# Designing a minibinder against a muconolactone isomerase domain protein

The target is a muconolactone isomerase domain-containing protein from a Chloroflexota bacterium.

Target sequence: MMLFLVIATPQPARPSDVVVQRRKMWPWAQNILDLGHARSFYGRPGRGMAAVWDVEDNQMLHSYLNQQSEIMPANFQIFPMIDMDVDFVN

Starting minibinder: MIRRKLKILILLKDGTIVPLEAENVDKKDLDKLEKEFEKDATLETIKRILKIYAKIFSKQDPKYAEFFKNLDPEDVEDVFLKIEYEEN

Co-folded model of the target and the binder:
């Protein structure tokens, strides 16, 4: 299993389109969380979201990001996550 | 009783990702944080978010105070939040 932080910056859209996109996004994201293929979805300041993905390989990640883009077109930044030692927090 | 957990990520410009979680976070602090997240992602907004993070996490464990004291806002690329609710 591989961990990725993916930051999504939505492409410009009409306000009414954004409402529809968000309505579709919630069930899709919940299904992925239920499958265990993402650990969390986060909000960003202003617009956008981020998620920590827990996937088998890069092809699985790419497939999910394509699905996300079909719901809400976005630019993605992908960061492979290493195990962070959080000893400064215990 | 509603208990509020705060999950955050701090992305540094060098690519470092710092995940932190705090439990039983005060609603007033979370309300302030959410209001900042509605604003444009300017350096000033990120600075205010980091101060709110520092307040929340330092209450959780004093080791966080040293972490946030040493964190230069100019080194931060982005910040993220998720609020989770628990009912007994």
């Amino acid at each position: 299993m591989m961990l990725f932080l993916v930051i999504a910056t939505p492409q410009p859209a009409r306000p009414s389109d954004v409402v529809v996109q968000r309505r579709k996004m919630w069930p899709w994201a919940q299904n992925i969380l239920d499958l265990g293929h993402a650990r969390s979805f986060y909000g960003r300041p202003g617009r956008g979201m981020a998620a920590v993905w827990d996937v088998e390989d890069n092809q699985m990640l790419h497939s999910y990001l394509n699905q996300q883009s079909e719901i809400m077109p976005a630019n993605f930044q992908i960061f492979p996550m290493i195990d962070m030692d959080v000893d400064f927090v215990n | 009783m509603i208990r509020r957990k705060l999950k955050i990520l701090i992305l540094l410009k060098d690519g470092t990702i710092v995940p932190l979680e705090a439990e039983n976070v005060d609603k007033k602090d979370l309300d302030k944080l959410e209001k900042e997240f509605e604003k444009d992602a300017t350096l000033e907004t990120i600075k205010r978010i980091l101060k709110i993070y520092a307040k929340i996490f330092s209450k959780q464990d004093p080791k966080y105070a040293e972490f946030f004291k040493n964190l230069d806002p100019e080194d931060v690329e982005d910040v993220f939040l998720k609020i989770e609710y628990e009912e007994n």

All structures and binding outcomes here come from computed models of the complex, with nothing measured.

## Mutant 1

Between the starting design and the F67->Y mutant, neither is predicted to bind better. F67, in the binder's third helix, rests against target F88, whereas tyrosine only grazes V89. That exchange brings no net benefit, so phenylalanine stays.

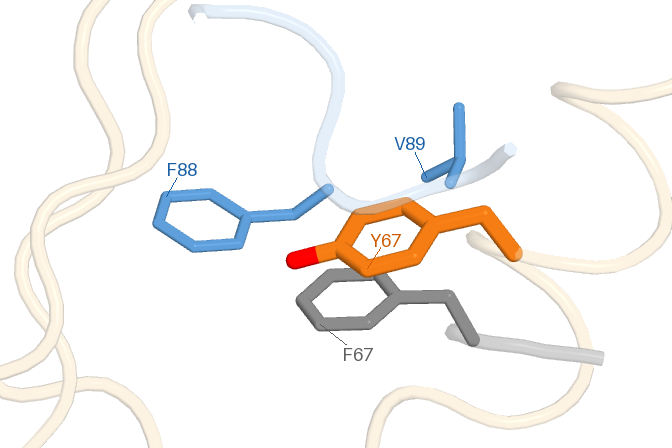
F67->Y beside target F88 and V89, with the old side chain gray, the new one orange and target residues blue. Only one of the repeated predictions is pictured each time, with dashes for its possible hydrogen bonds; the text goes by what most predictions agree on, which may be fewer bonds.

## Mutant 2

L9->Y is expected to leave binding about as it is. In the binder's first strand, L9 packs against target L5 and Y42. Tyrosine keeps Y42 and reaches F88, hydrogen bonding to its backbone. The binder shifts, gaining a backbone hydrogen bond from F37 to target R47, but L11 and I17 lose their hydrophobic contacts. Gains and losses seem to cancel, and leucine stays.

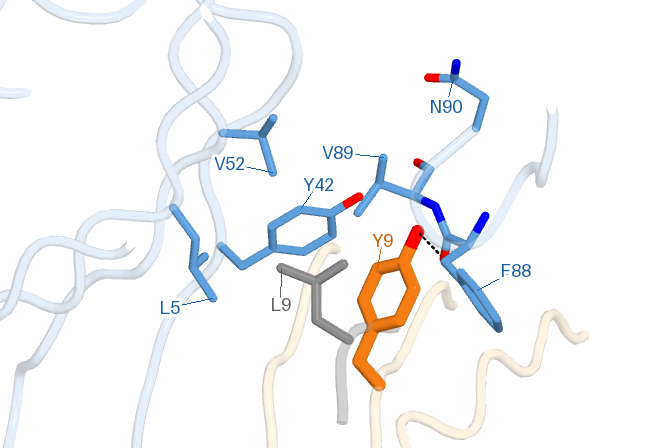
L9->Y with target L5, Y42, V52 and F88.

## Mutant 3

With L11->S and K63->E, the binder is predicted to hold the target less firmly. Its first-strand L11 had covered target F79, while K63, in the third helix, only brushed D87, F88 and N90. The mutant has no reliable placement. Lost hydrophobic cover or a negative charge near target D87 could be responsible.

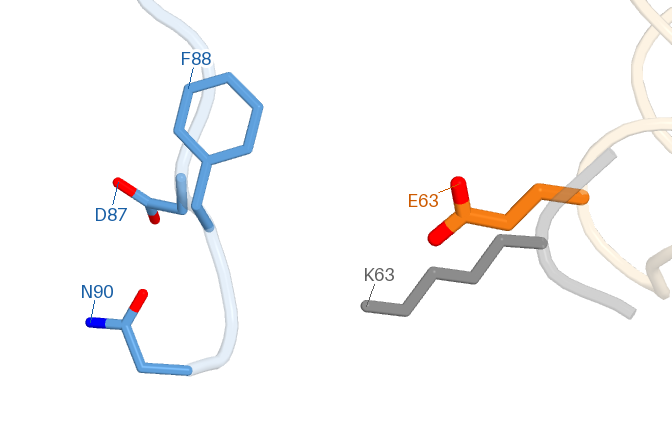
K63->E near target D87, F88 and N90.

## Mutant 4

F37->Q gives a predicted loss of affinity. F37, in the binder's first helix, lies against target R44 and P45 and makes a backbone hydrogen bond with G46. Glutamine could make the same bond, yet the model finds no convincing complex. The broad aromatic face probably helps seat the binder on this loop.

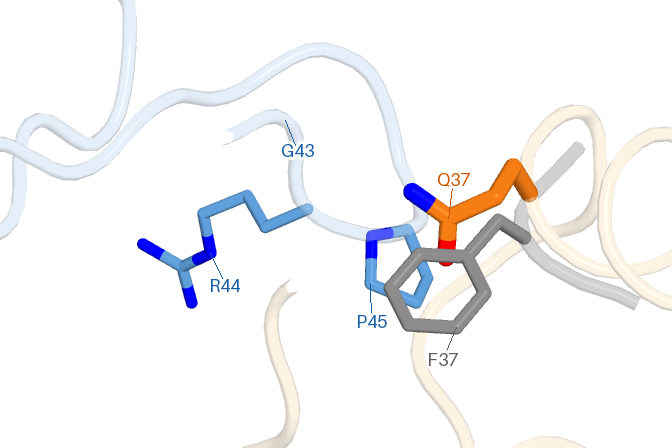
F37->Q at target G43, R44 and P45.

## Mutant 5

The K82->I mutant is predicted to bind more loosely than the best design so far, still the starting design. K82, in the binder's third strand, packs against target Y42, and with isoleucine the docking becomes uncertain. Lysine's long, flexible chain may lie along the ring in a way that a shorter, branched one cannot.

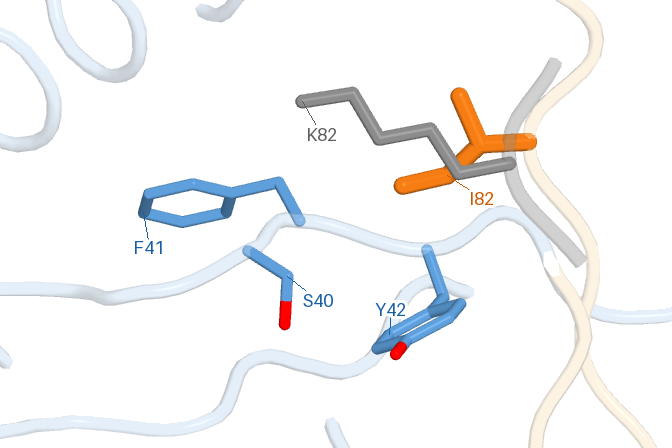
K82->I next to target S40, F41 and Y42.

## Mutant 6

For L11->A with K63->Q, modelled binding deteriorates, and no dependable arrangement emerges. Binder position 63 is now neutral, so repulsion from target D87 cannot explain this result. As in mutant 3, leucine's cover of target F79 is stripped away. That is the likelier cause, although both mutants also remove the lysine.

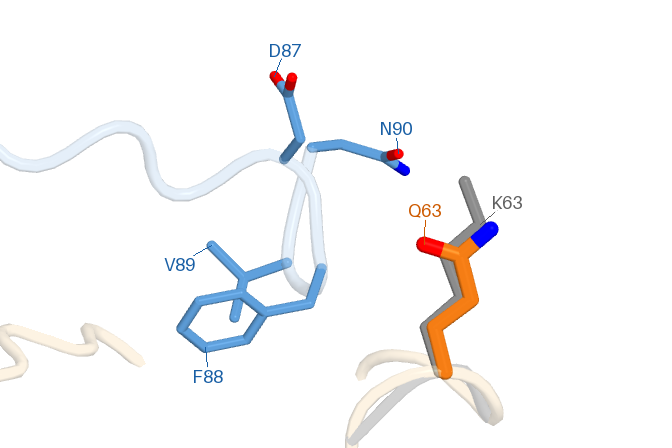
K63->Q near target D87, F88, V89 and N90, with the mutant laid onto the earlier design's pose.

## Mutant 7

Set against a mutant carrying L11->M, L20->Y, V79->M and F80->Q, the best design so far is the better predicted binder. Binder L11 had met target F79, L20 skimmed F88, and V79 sat on P45. F80 lay among target I7, Y42, R44 and A50. A polar amide in that largely hydrophobic site could explain the unresolved binding mode, but no replacement is isolated.

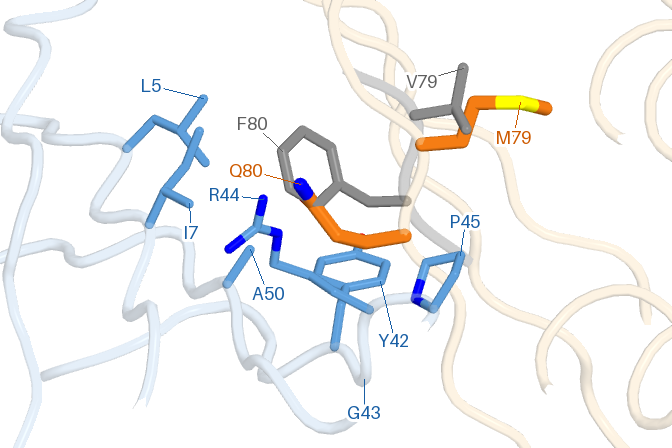
F80->Q and V79->M with target I7, Y42, R44, P45 and A50.

## Mutant 8

I8->M with L9->Y is expected to weaken binding. Binder I8 had only marginal contact with target Y42, beside L9 on L5 and Y42, and the mutant cannot be placed with confidence. Since L9->Y alone was tolerated, suspicion falls on methionine or the pairing, perhaps through disturbed packing of the first strand.

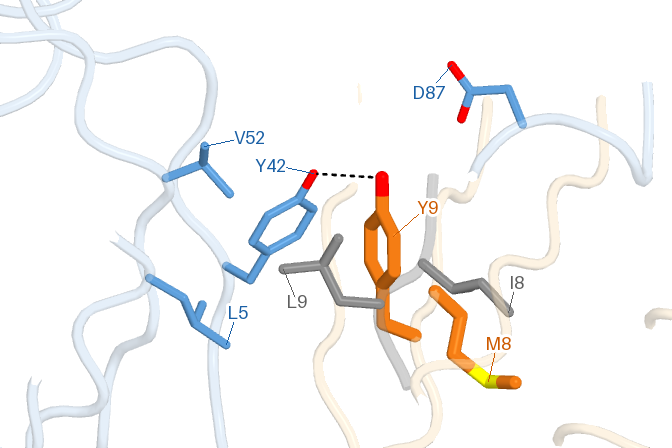
L9->Y and I8->M near target L5, Y42, V52 and D87.

## Mutant 9

With D61->V, the binder is predicted to hold the target about as firmly. Neither side chain at this binder loop position makes lasting contact, so the added hydrophobic surface has no evident partner. Aspartate stays.

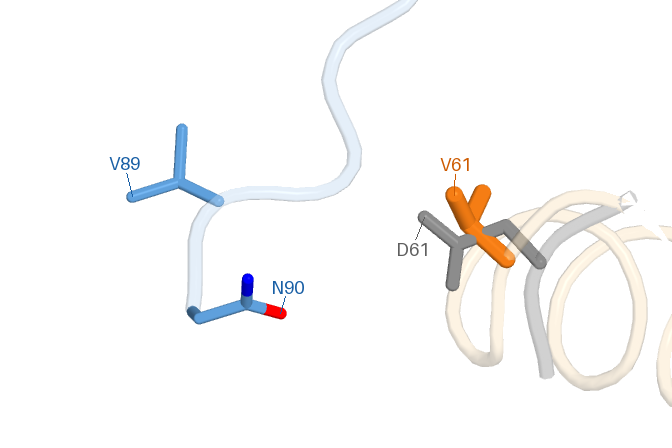
D61->V with target V89 and N90.

## Mutant 10

Combining L9->R, L11->H, P19->A and F37->S lowers predicted affinity and leaves no trustworthy complex. These binder residues had packed against target L5 and Y42 (L9), F79 (L11), M84 and V86 (P19), and R44 and P45 (F37). Every replacement is smaller or more polar, so lost hydrophobic packing is plausible, though the blame cannot be divided.

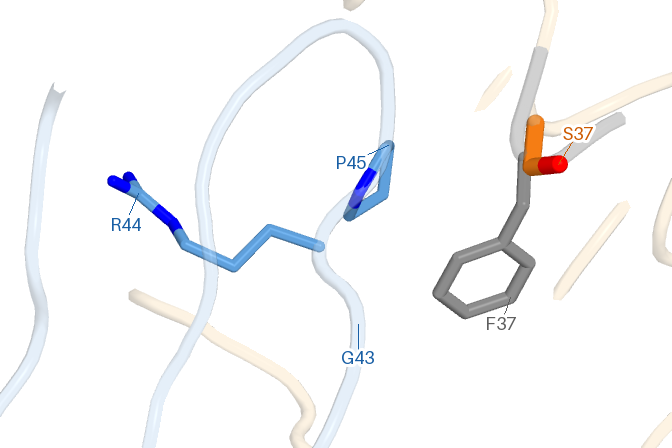
F37->S at target G43, R44 and P45, with the mutant laid onto the earlier design's pose.

## Mutant 11

The P19->V mutant is predicted to bind more tightly and becomes the best design so far. Proline, in the binder's second strand, had packed against target M84 and V86. Valine only brushes Y42, D85 and V86, and binder I49 loses target P45, so contacts do not explain the gain. Valine may simply suit the strand better, since it favors extended backbones and restores the backbone NH that proline lacks.

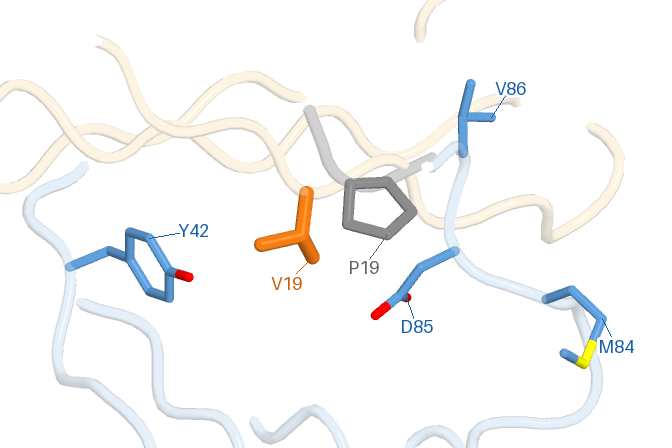
P19->V near target Y42, M84, D85 and V86.

## Mutant 12

With D78->E and L81->M added, modelled binding improves, and both are carried forward. These third-strand residues keep their interactions: binder 78 forms a salt bridge with target R44, and binder 81 a backbone hydrogen bond with G43. Target P45 gains binder A41 and loses V79. Glutamate's extra reach might ease the salt bridge, but neither replacement can be credited alone.

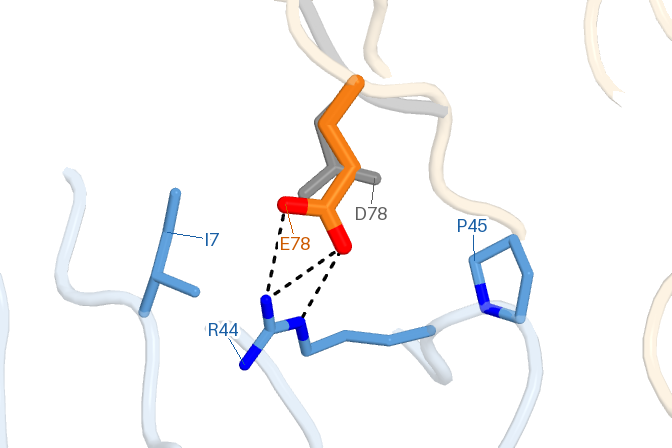
D78->E with target I7, R44 and P45.

## Mutant 13

Of the M81->Y mutant and the best design so far, neither has a predicted edge. Binder position 81 bonds to target G43 through its backbone in both, which probably explains why the side chain matters little here. Methionine stays.

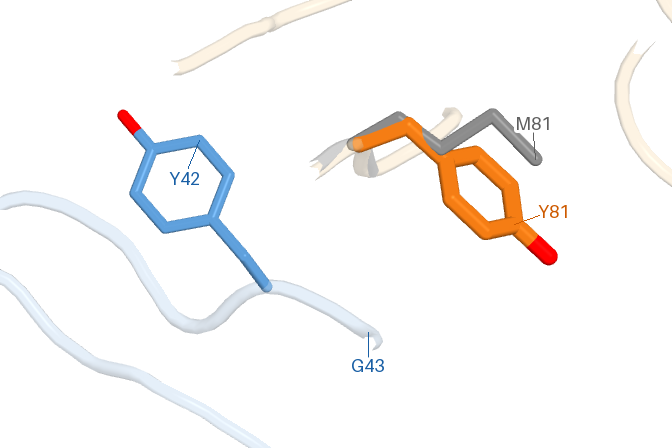
M81->Y beside target Y42 and G43.

## Mutant 14

F80->L is expected to improve binding, making this the best design so far. In the binder's third strand, leucine keeps target Y42, R44 and A50 but gives up I7, which binder E78 now touches. Binder L11 also reaches target L5, and I49 returns to P45 as A41 leaves it. The smaller, still hydrophobic side chain may let the surrounding residues settle more snugly.

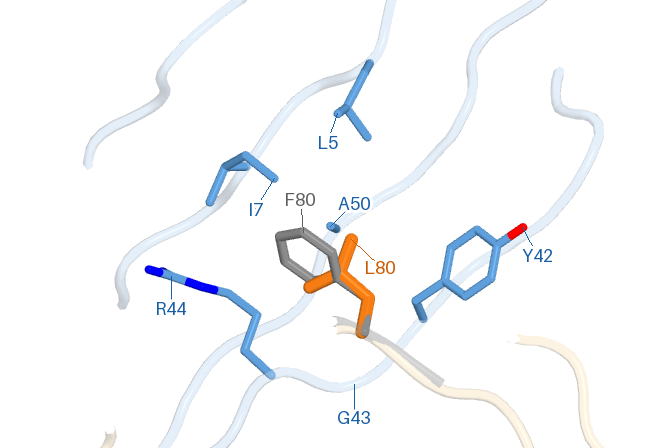
F80->L among target L5, I7, Y42, R44 and A50.

## Mutant 15

With D14->S, V19->I, E77->Q and Y85->E, the binder is predicted to grip more firmly, and all are kept. Binder V19 had been skimming target Y42 and F88, while isoleucine lightly touches Y42, M81, M84 and V86. Binder Q77 newly grazes the target's Q77 and F79. Binder positions 14 and 85 make no persistent contact before or after. Extra hydrophobic reach at 19 may help, but these faint contacts single out no cause.

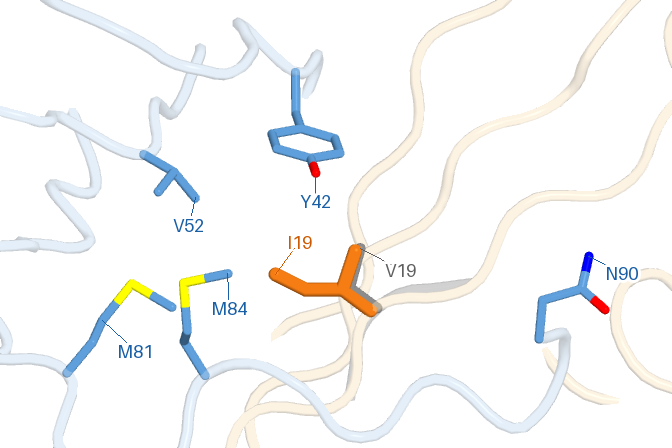
V19->I near target Y42, V52, M81 and M84.

## Mutant 16

L9->F, Y64->G, E78->L and L80->R together bring a large predicted loss of affinity, with no credible docking. Binder L9 had packed on target L5 and Y42, and Y64 on V89, a contact glycine has no side chain to make. Leucine at 78 cannot keep the salt bridge to target R44, while arginine at 80 brings positive charge into the hydrophobic site beside that same residue. Any of these could contribute.

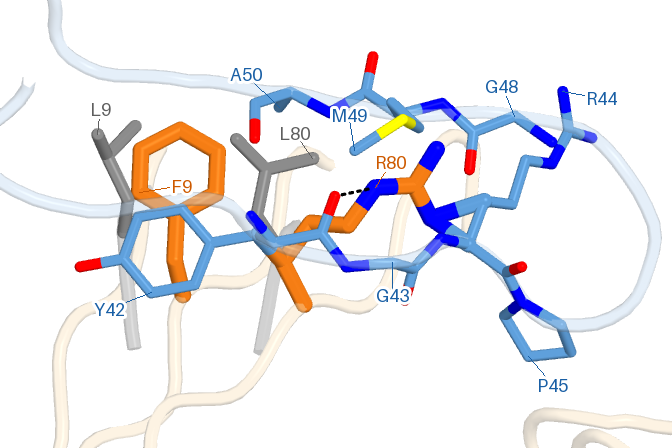
L80->R and L9->F near target Y42, R44, P45 and A50.

## Mutant 17

The L20->I mutant is predicted to be on par with the best design so far. Both isomers, in the binder's second strand, make only glancing contact with target V86 and F88, so their shapes probably matter little. Leucine stays.

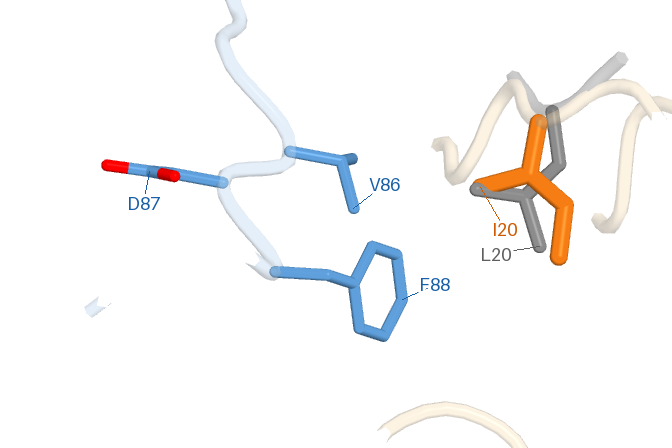
L20->I near target V86, D87 and F88.

## Mutant 18

With L80->M, modelled binding worsens relative to the best design so far. Methionine keeps target Y42 and A50 and reaches L5 and I7, but it leaves R44, and binder I49 loses P45. Hydrophobicity alone is apparently not enough. Leucine's compact, branched shape may fit better than either this flexible chain or the original ring, and it stays.

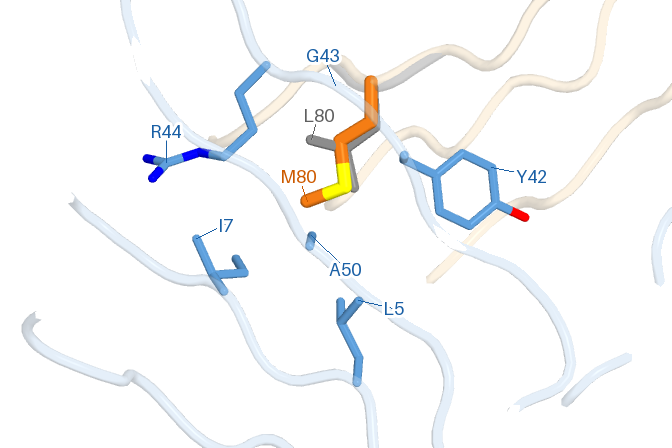
L80->M among target L5, I7, Y42, R44 and A50.

## The resulting design

The overall best is mutant 15, predicted to bind far better than the start, with a confidently modelled interface. It carries D14->S, P19->I, E77->Q, D78->E, F80->L, L81->M and Y85->E.

Final sequence: MIRRKLKILILLKSGTIVILEAENVDKKDLDKLEKEFEKDATLETIKRILKIYAKIFSKQDPKYAEFFKNLDPEDVQEVLMKIEEEEN

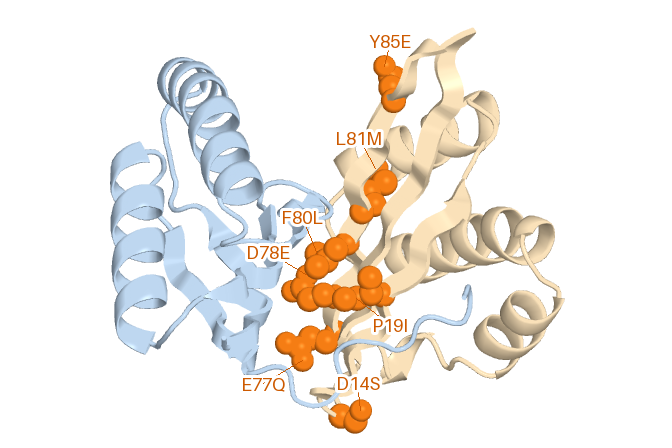
The final complex, with the target pale blue, the binder pale orange and side chains that differ from the start as orange spheres.

## What this target wants

The predictions favor a binder that pairs its backbone with target G43 and G46, through positions 81, 37 and 39, and surrounds those bonds with fitted side chains. Phenylalanine at 37 covers the target's R44 and P45, helped at P45 by binder A41, I49 and V79. Leucine is preferred at 80, against target Y42 and A50. The best models also keep an acid at 78 for target R44 and lysine at 82.

Hydrophobic L9, L11 and I17 cover the target patch of L5, Y42, F79 and M81, while binder Y64 and F67 meet target V89 and F88. At binder position 19, a branched residue is favored over proline. Positions 20, 61, 67 and 81 tolerate the single replacements tried.

The models argue against glutamine at 37, isoleucine at 82 and methionine in place of leucine at 80. Small or polar residues at 11 and polar or charged ones at 80 also look risky, though that evidence comes only from combined replacements.